# Nanobody design review: a Corynebacterium Asp23/Gls24 family protein

The target is an Asp23/Gls24 family envelope stress response protein from Corynebacterium.

Target sequence: MMIDIDDATFAQAAVLAIDGVAAMHPGRYGEVALLYPNERVVGLKPLSRDGEEGLEAHVVVDVDAGRNVYDVAEAVRHAVRSATGLNVVDVTIGDVISSSQGASGPDNETKRQL

Starting nanobody, numbered sequentially along the chain: DVQLQESGGGLVQAGGSLRLSCAASGSTSGIVIYGWWRQAPGKEREFVARILRNGLTDLADSVKGRFTISIDSAENTLALQMNRLKPEDTAVYYCFAVDYGDYWGQGTQVTVSS

In silico complex, binder last:
Amino acid sequence: MMIDIDDATFAQAAVLAIDGVAAMHPGRYGEVALLYPNERVVGLKPLSRDGEEGLEAHVVVDVDAGRNVYDVAEAVRHAVRSATGLNVVDVTIGDVISSSQGASGPDNETKRQL
Amino acid sequence: DVQLQESGGGLVQAGGSLRLSCAASGSTSGIVIYGWWRQAPGKEREFVARILRNGLTDLADSVKGRFTISIDSAENTLALQMNRLKPEDTAVYYCFAVDYGDYWGQGTQVTVSS
């Protein structure tokens, strides 16, 4: 099943508007994207679960927003469900950053796990 | 919790204009999507328009060019400007908002007479 590009674009923009989301995560090799003729929507990936179509959303979380990462993930899930009408949505936190300490903070790797 | 209250509905002649407002109160800082849906008698609720808090909009094809959606973030007020109204626009219009869950207003009646 192909998600309408307008819904995918709205979903990506909605996710980026969530407090605590720093960016869409493109996957380790740039593989996380919905692909359209002459366009790509980074951070969303098709998912099929038990015959039902859905999406994965991959994000970078900024811990300096002061939100629990599980709450950020739930906000992402609801935004994607609302924007696309799909019931099956998984959220992957691909990276965690601290914007107050810069991109190369000393303990960056300890915040990559939930 | 978020509370939504619509106003501005009423009776208007075909070709006329009407402006709906929706005041959001409560824990509104986490809301990323606002929108309007409508339901005519005997029909399912249908999408009308949505807007991200960053200003990005999406409108149903049936209302493009006639309706405009906007947010006054200082007032936490969503608006729907409806121009060139047609009898088929007659419906109860519902405000909605999304953060960790979906929130709906109670609806305001719009009636367009020929």

Every structure and binding change described here is a model's prediction rather than a measurement.

## 1. Tyr100 to Ser

Changing Tyr100 to Ser in the binder's CDR3 strengthens the modelled interaction, and the edit is carried forward. The tyrosine hydrogen-bonds to target Arg67 and lies against Arg67, Asp71 and Ala75. Serine gives up these contacts and keeps only the backbone hydrogen bond to target His78. Lost contacts do not explain a gain, though a small side chain may sit more easily beside this target helix.

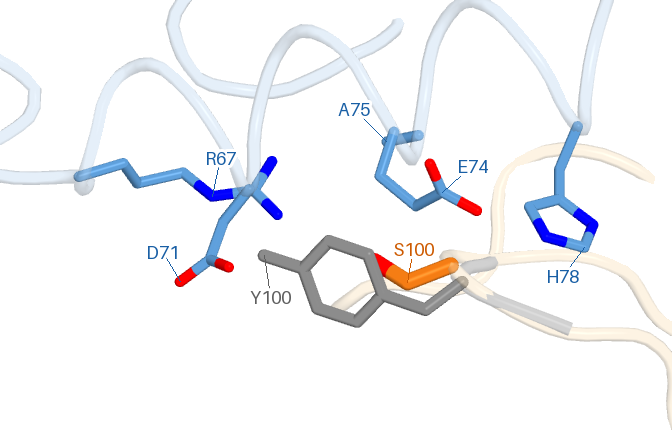
Tyr100 to Ser, with the old side chain in gray, the new one in orange, and target Arg67, Asp71, Glu74, Ala75 and His78 in blue. Each close-up shows one of several predicted models, with close polar atoms joined by dashes; some don't hold up in repeat predictions, and the text doesn't count them.

## 2. Gly101 to Arg

Gly101 to Arg, next along CDR3, is predicted to be deleterious, so this candidate is set aside. Both residues only graze target His78. Arginine adds bulk and charge without finding a partner, but the contacts show no clear cause for the decline.

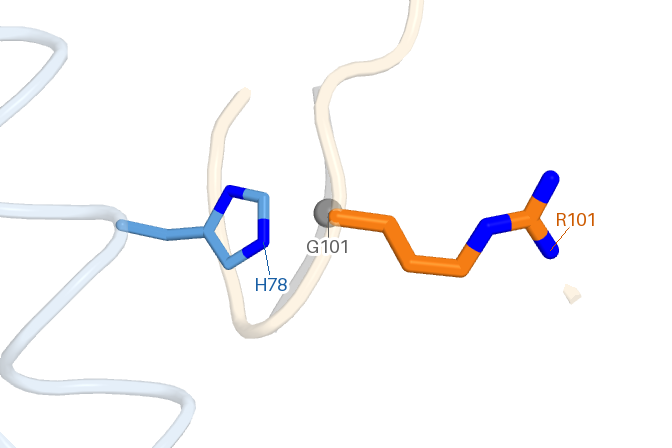
Gly101 to Arg beside target His78.

## 3. Asp99 to Pro

Asp99 to Pro in CDR3 has a strongly negative predicted effect, and Asp99 stays. The aspartate makes only marginal contact with target Ala75 and His78, yet with proline the binder can no longer be placed reliably. Proline restricts the backbone and removes its amide hydrogen, which may disturb the shape of the loop.

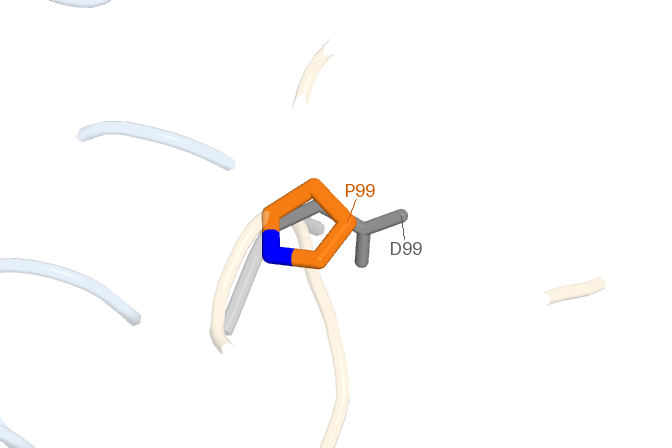
Asp99 to Pro, with no target residue near enough to be drawn.

## 4. Asp58 to Arg and Gly101 to Arg

This candidate pairs Asp58 to Arg in CDR2 with Gly101 to Arg in CDR3. The modelled interaction gets stronger, and both edits enter the best design so far.

Binder Asp58 holds a negative charge close to target Asp7. Arginine replaces that pairing with salt bridges to target Asp4 and Asp7, keeps the contact with Phe10 and also reaches Asp6. Elsewhere, binder Arg50 gains a hydrogen bond to the backbone of target Ser82, binder Ser100 settles against target Glu74 and Ala75, and binder Val98 leaves Ser82. Arg101 still hardly meets the target and is unfavorable alone, so the charge reversal at position 58 is the likely source of the gain.

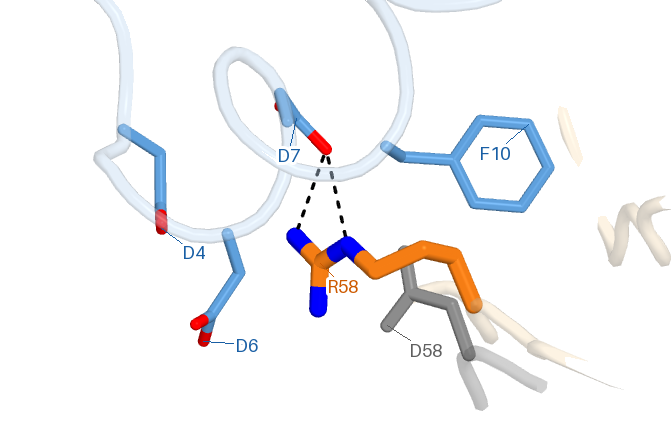
Asp58 to Arg with target Asp4, Asp6, Asp7 and Phe10.

## 5. Gly30 to Arg

In CDR1, Gly30 to Arg is predicted to be beneficial and is kept. Glycine has no lasting contact with the target, whereas arginine reaches a target loop and forms a salt bridge with Asp19. It also rests against target Arg67, bringing like charges together. The salt bridge and added contact appear to outweigh that repulsion.

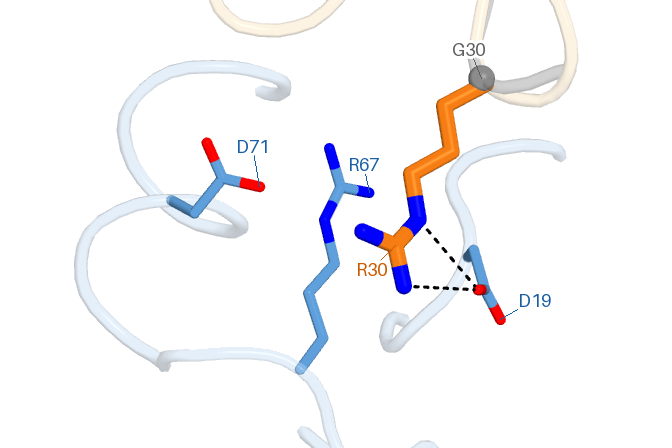
Gly30 to Arg with target Asp19, Arg67 and Asp71.

## 6. Arg30 to Gly and Tyr34 to Phe

Together, Arg30 to Gly and Tyr34 to Phe in CDR1 weaken the modelled interaction, and neither is adopted. The contacts with target Asp19 and Arg67 disappear from position 30, and binder Arg53 loses its hydrogen bond to the backbone of target Ala17. Neither ring at position 34 engages the target consistently. Losing Arg30 is the probable cause, given candidate 5, although the effect of Phe34 is not tested separately.

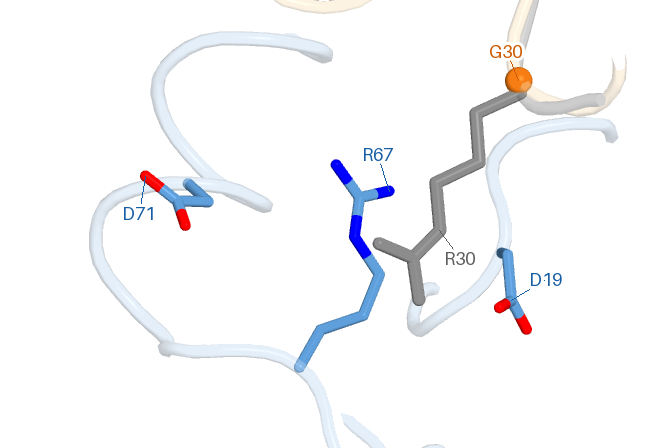
Arg30 to Gly with target Asp19, Arg67 and Asp71.

## 7. Ser100 to Ala

Ser100 to Ala in CDR3 is predicted to be neutral, so serine remains. In the best design so far, Ser100 hydrogen-bonds to target Asp71 and lies against Asp71, Glu74 and Ala75. Alanine keeps the latter two contacts and makes a backbone hydrogen bond to target His78, while binder Asp99 gains a salt bridge with target Arg67. The hydroxyl seems dispensable, perhaps because these new contacts compensate.

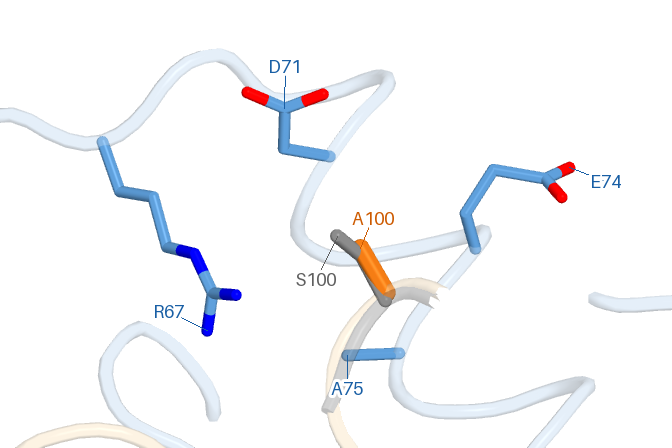
Ser100 to Ala with target Arg67, Asp71, Glu74 and Ala75.

## 8. Phe96 to Leu

At the base of CDR3, Phe96 to Leu leaves the modelled interaction about the same and is not retained. Either side chain merely brushes target Ser82, which suggests that the ring adds little directly to the interface. A new salt bridge between binder Arg58 and target Asp6 brings no evident net benefit.

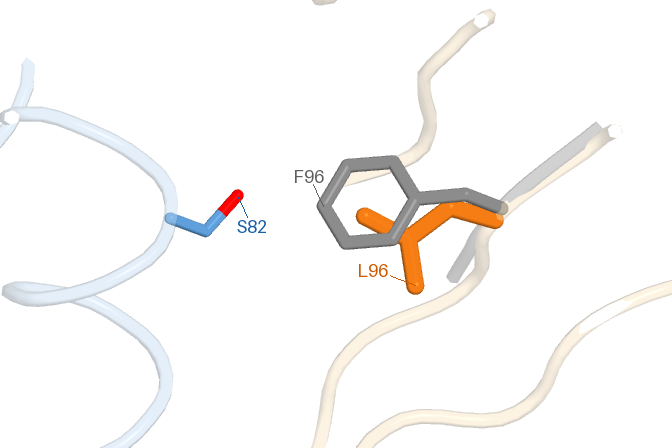
Phe96 to Leu beside target Ser82.

## 9. Leu52 to Phe

With Leu52 to Phe in CDR2, the modelled interaction gets much weaker, and leucine stays. Leu52 fits against target Phe10, Ala13 and Ala14, a nonpolar patch on one face of a helix. The phenylalanine variant has no dependable placement on the target. Its larger, rigid ring may not fit the space that leucine fills.

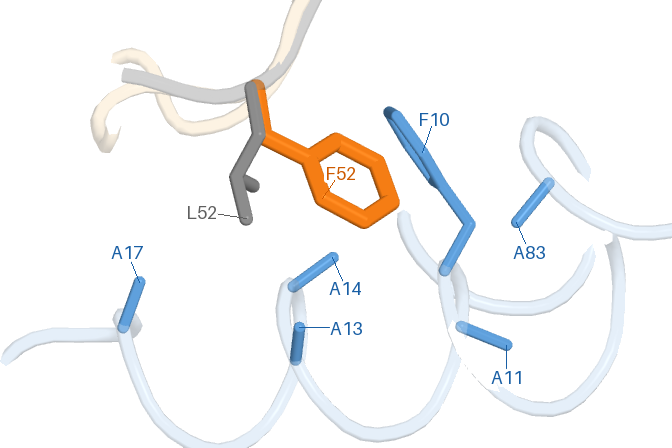
Leu52 to Phe, laid onto the earlier design's pose, with target Phe10, Ala11, Ala13, Ala14, Ala17 and Ala83.

## 10. Ile33 to Phe

The predicted effect of Ile33 to Phe in CDR1 is neutral, and Ile33 is retained. Both residues contact target Phe10 and Ala14, with the ring trading Ala79 for Ser82 and Ala83. Binder Val32 shifts from target Ala17 to Ala14, binder Val98 shifts from target His78 to Ser82, and binder Arg53 loses its hydrogen bond to Ala17. This site appears to accommodate a larger hydrophobic group by exchanging contacts.

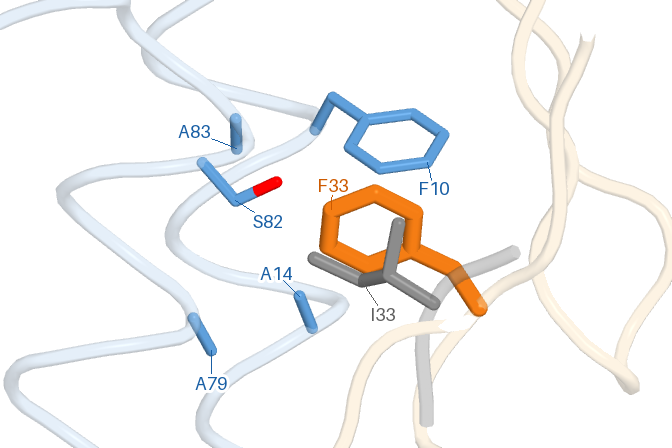
Ile33 to Phe with target Phe10, Ala14, Ala79, Ser82 and Ala83.

## 11. Asp99 to Phe

Asp99 to Phe in CDR3 is predicted to be strongly deleterious and is dropped. Aspartate only skims target Glu74, Ala75 and His78. Phenylalanine leans on target Arg67, while binder Ser100 loses its contacts with Glu74 and Ala75. Taken with the proline result, this suggests that Asp99 helps position CDR3 despite having little direct contact.

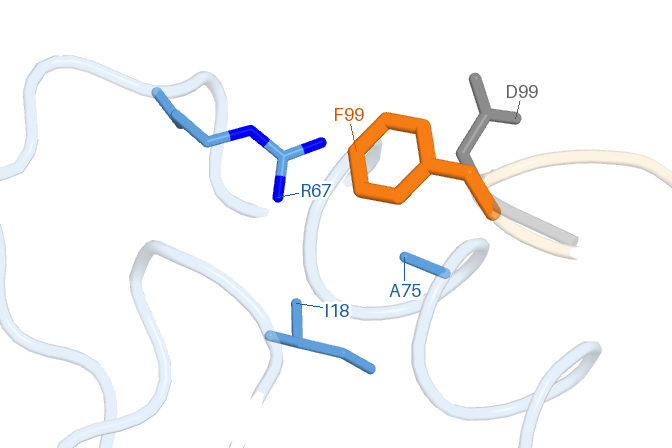
Asp99 to Phe with target Ile18, Arg67 and Ala75.

## 12. Val32 to Asp

Changing Val32 to Asp in CDR1 greatly weakens the modelled interaction, so valine stays. Val32 sits against target Ala17 and Ile18, and the aspartate variant yields no trustworthy bound arrangement. A carboxylate here would probably have to shed water against nonpolar side chains that offer nothing in return.

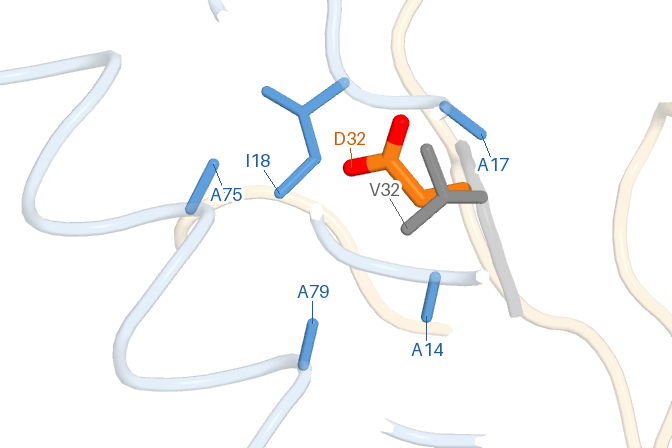
Val32 to Asp with target Ala14, Ala17, Ile18, Ala75 and Ala79.

## 13. Ile51 to Gln and Leu52 to His

Ile51 to Gln and Leu52 to His, both in CDR2, have a large negative predicted effect and are discarded. Ile51 has only glancing contact with target Phe10, while Leu52 covers Phe10, Ala13 and Ala14. With both made polar, the binder's position becomes uncertain. Histidine may suit that patch poorly, as phenylalanine seems to, but the loss cannot be assigned to either edit alone.

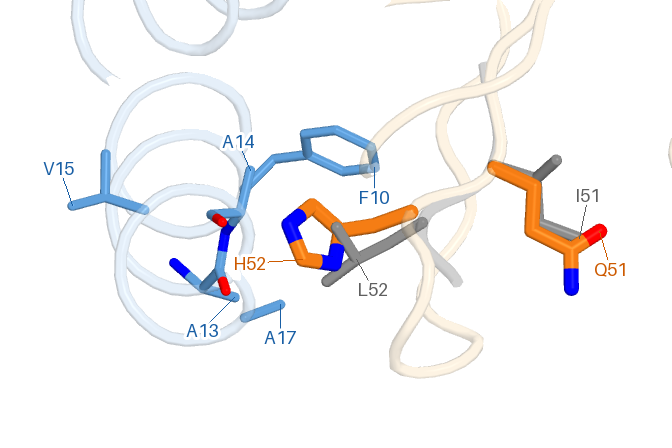
Leu52 to His and Ile51 to Gln, laid onto the earlier design's pose, with target Phe10, Ala13, Ala14, Val15 and Ala17.

## 14. Ser100 to Thr

The modelled interaction is essentially unchanged by Ser100 to Thr in CDR3, and serine is kept. Threonine still meets target Asp71, Glu74 and Ala75, with a backbone hydrogen bond to His78 replacing the hydrogen bond to Asp71. As with alanine, compactness seems to matter more than a particular bond.

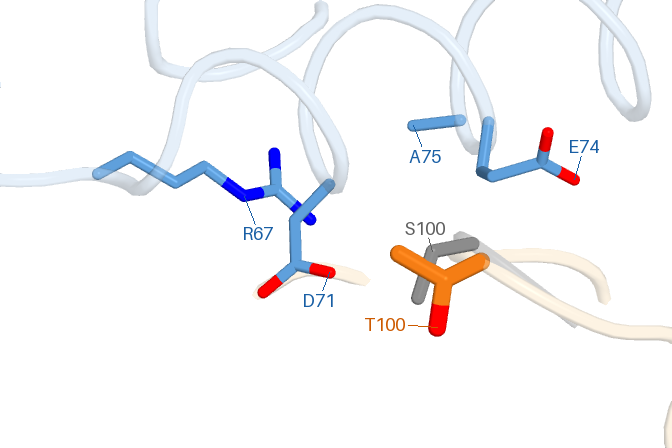
Ser100 to Thr with target Arg67, Asp71, Glu74 and Ala75.

## 15. Arg50 to Ile

Arg50 to Ile in CDR2 is predicted to be deleterious, and arginine remains. Arg50 spans two parts of the target, forming a salt bridge with Asp7 and hydrogen bonds to the backbone of Ser82 and Ala83, while lying against Phe10 and Ala83. Isoleucine keeps only the Phe10 contact. Binder Ile33 also loses Phe10, and binder Arg58 loses its salt bridge with target Asp4. Nonpolar contact alone apparently cannot replace arginine's reach and charge.

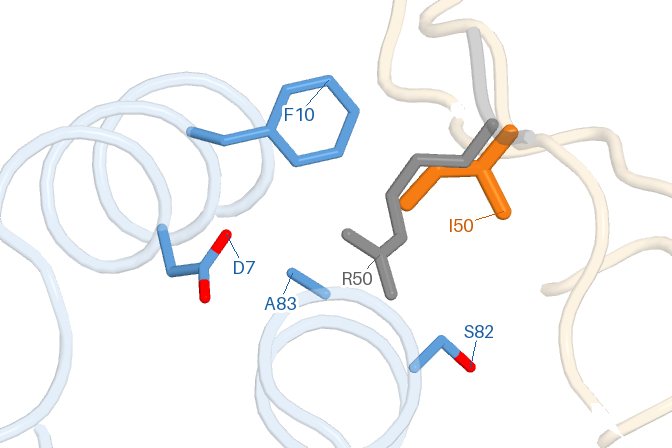
Arg50 to Ile with target Asp7, Phe10, Ser82 and Ala83.

## 16. Thr57 to Leu and Ser100 to Pro

Combining Thr57 to Leu in CDR2 with Ser100 to Pro in CDR3 makes the modelled interaction much weaker, and neither edit is kept. Position 57 stays at the fringe of target Phe10. Proline touches target Ala75 and His78 but gives up Asp71 and Glu74.

Binder Asp102 and Arg53 lose their hydrogen bonds to target His78 and Ala17, respectively, while binder Val32 moves from Ala17 to Ala14 and binder Arg58 gains a salt bridge with target Asp6. Proline may distort CDR3, though neither edit is tested alone.

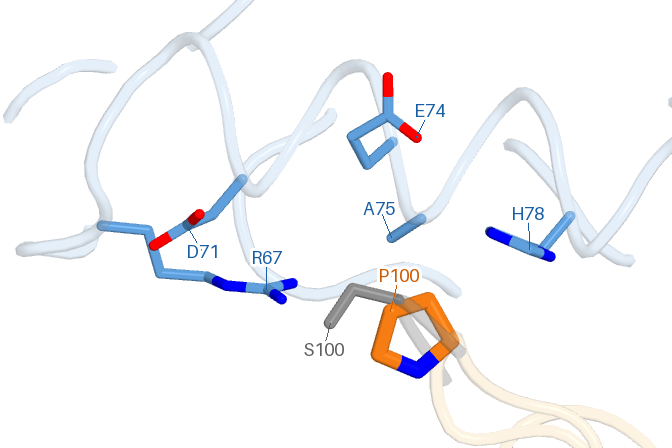
Ser100 to Pro with target Arg67, Asp71, Glu74, Ala75 and His78.

## 17. Arg50 to Ser and Asp102 to Asn

For Arg50 to Ser in CDR2 with Asp102 to Asn in CDR3, the predicted effect is strongly negative, and both are rejected. Serine retains only the contact with target Phe10, and asparagine stays against target His78 without aspartate's hydrogen bond. Binder Arg58 loses its contacts with target Asp4 and Asp6, and binder Ser100 loses target Glu74. Candidate 15 suggests that removing Arg50 contributes, but each edit's share is unresolved.

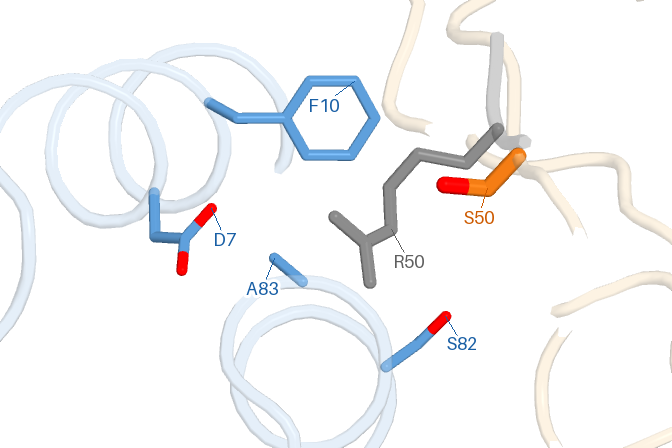
Arg50 to Ser with target Asp7, Phe10, Ser82 and Ala83.

## The final design

Candidate 5 is the best overall, with a modelled interaction much stronger than the starting design's and a confidently predicted interface. It carries Gly30 to Arg, Asp58 to Arg, Tyr100 to Ser and Gly101 to Arg.

Final sequence: DVQLQESGGGLVQAGGSLRLSCAASGSTSRIVIYGWWRQAPGKEREFVARILRNGLTRLADSVKGRFTISIDSAENTLALQMNRLKPEDTAVYYCFAVDSRDYWGQGTQVTVSS

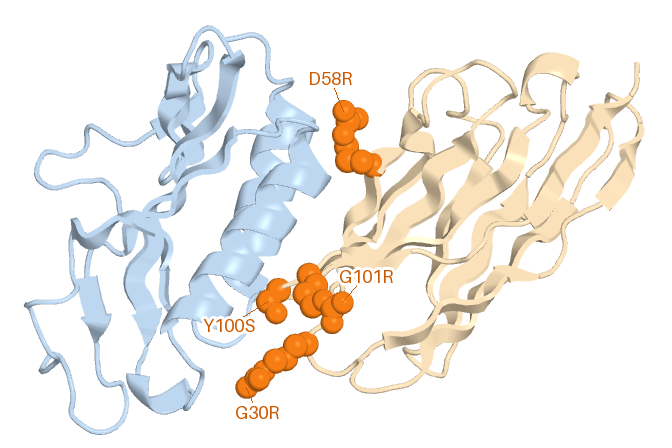
The final complex, with the target in pale blue, the binder in pale orange and the side chains that differ from the start as orange spheres.

## What this target wants from a binder

The predictions favor a hydrophobic center bordered by positive charge. Binder Val32, Ile33 and Leu52 cover target Phe10, Ala13, Ala14, Ala17 and Ile18. Position 33 accepts phenylalanine, but position 52 does best with leucine and position 32 with nonpolar valine.

Arginine is favored where it can reach target aspartates: position 30 for Asp19, position 58 for Asp4 and Asp7, and position 50 for Asp7 as well as the backbone of Ser82 and Ala83. Binder Arg101 has no such partner and no demonstrated benefit of its own.

In CDR3, the predictions favor keeping Asp99 and using serine, alanine or threonine at position 100. Binder Asp102 supplies a hydrogen bond to target His78, though its value is not isolated. The changes to avoid are negative charge at 32 or 58, aromatic rings at 52 or 99, loss of Arg50, and proline at 99 and probably at 100.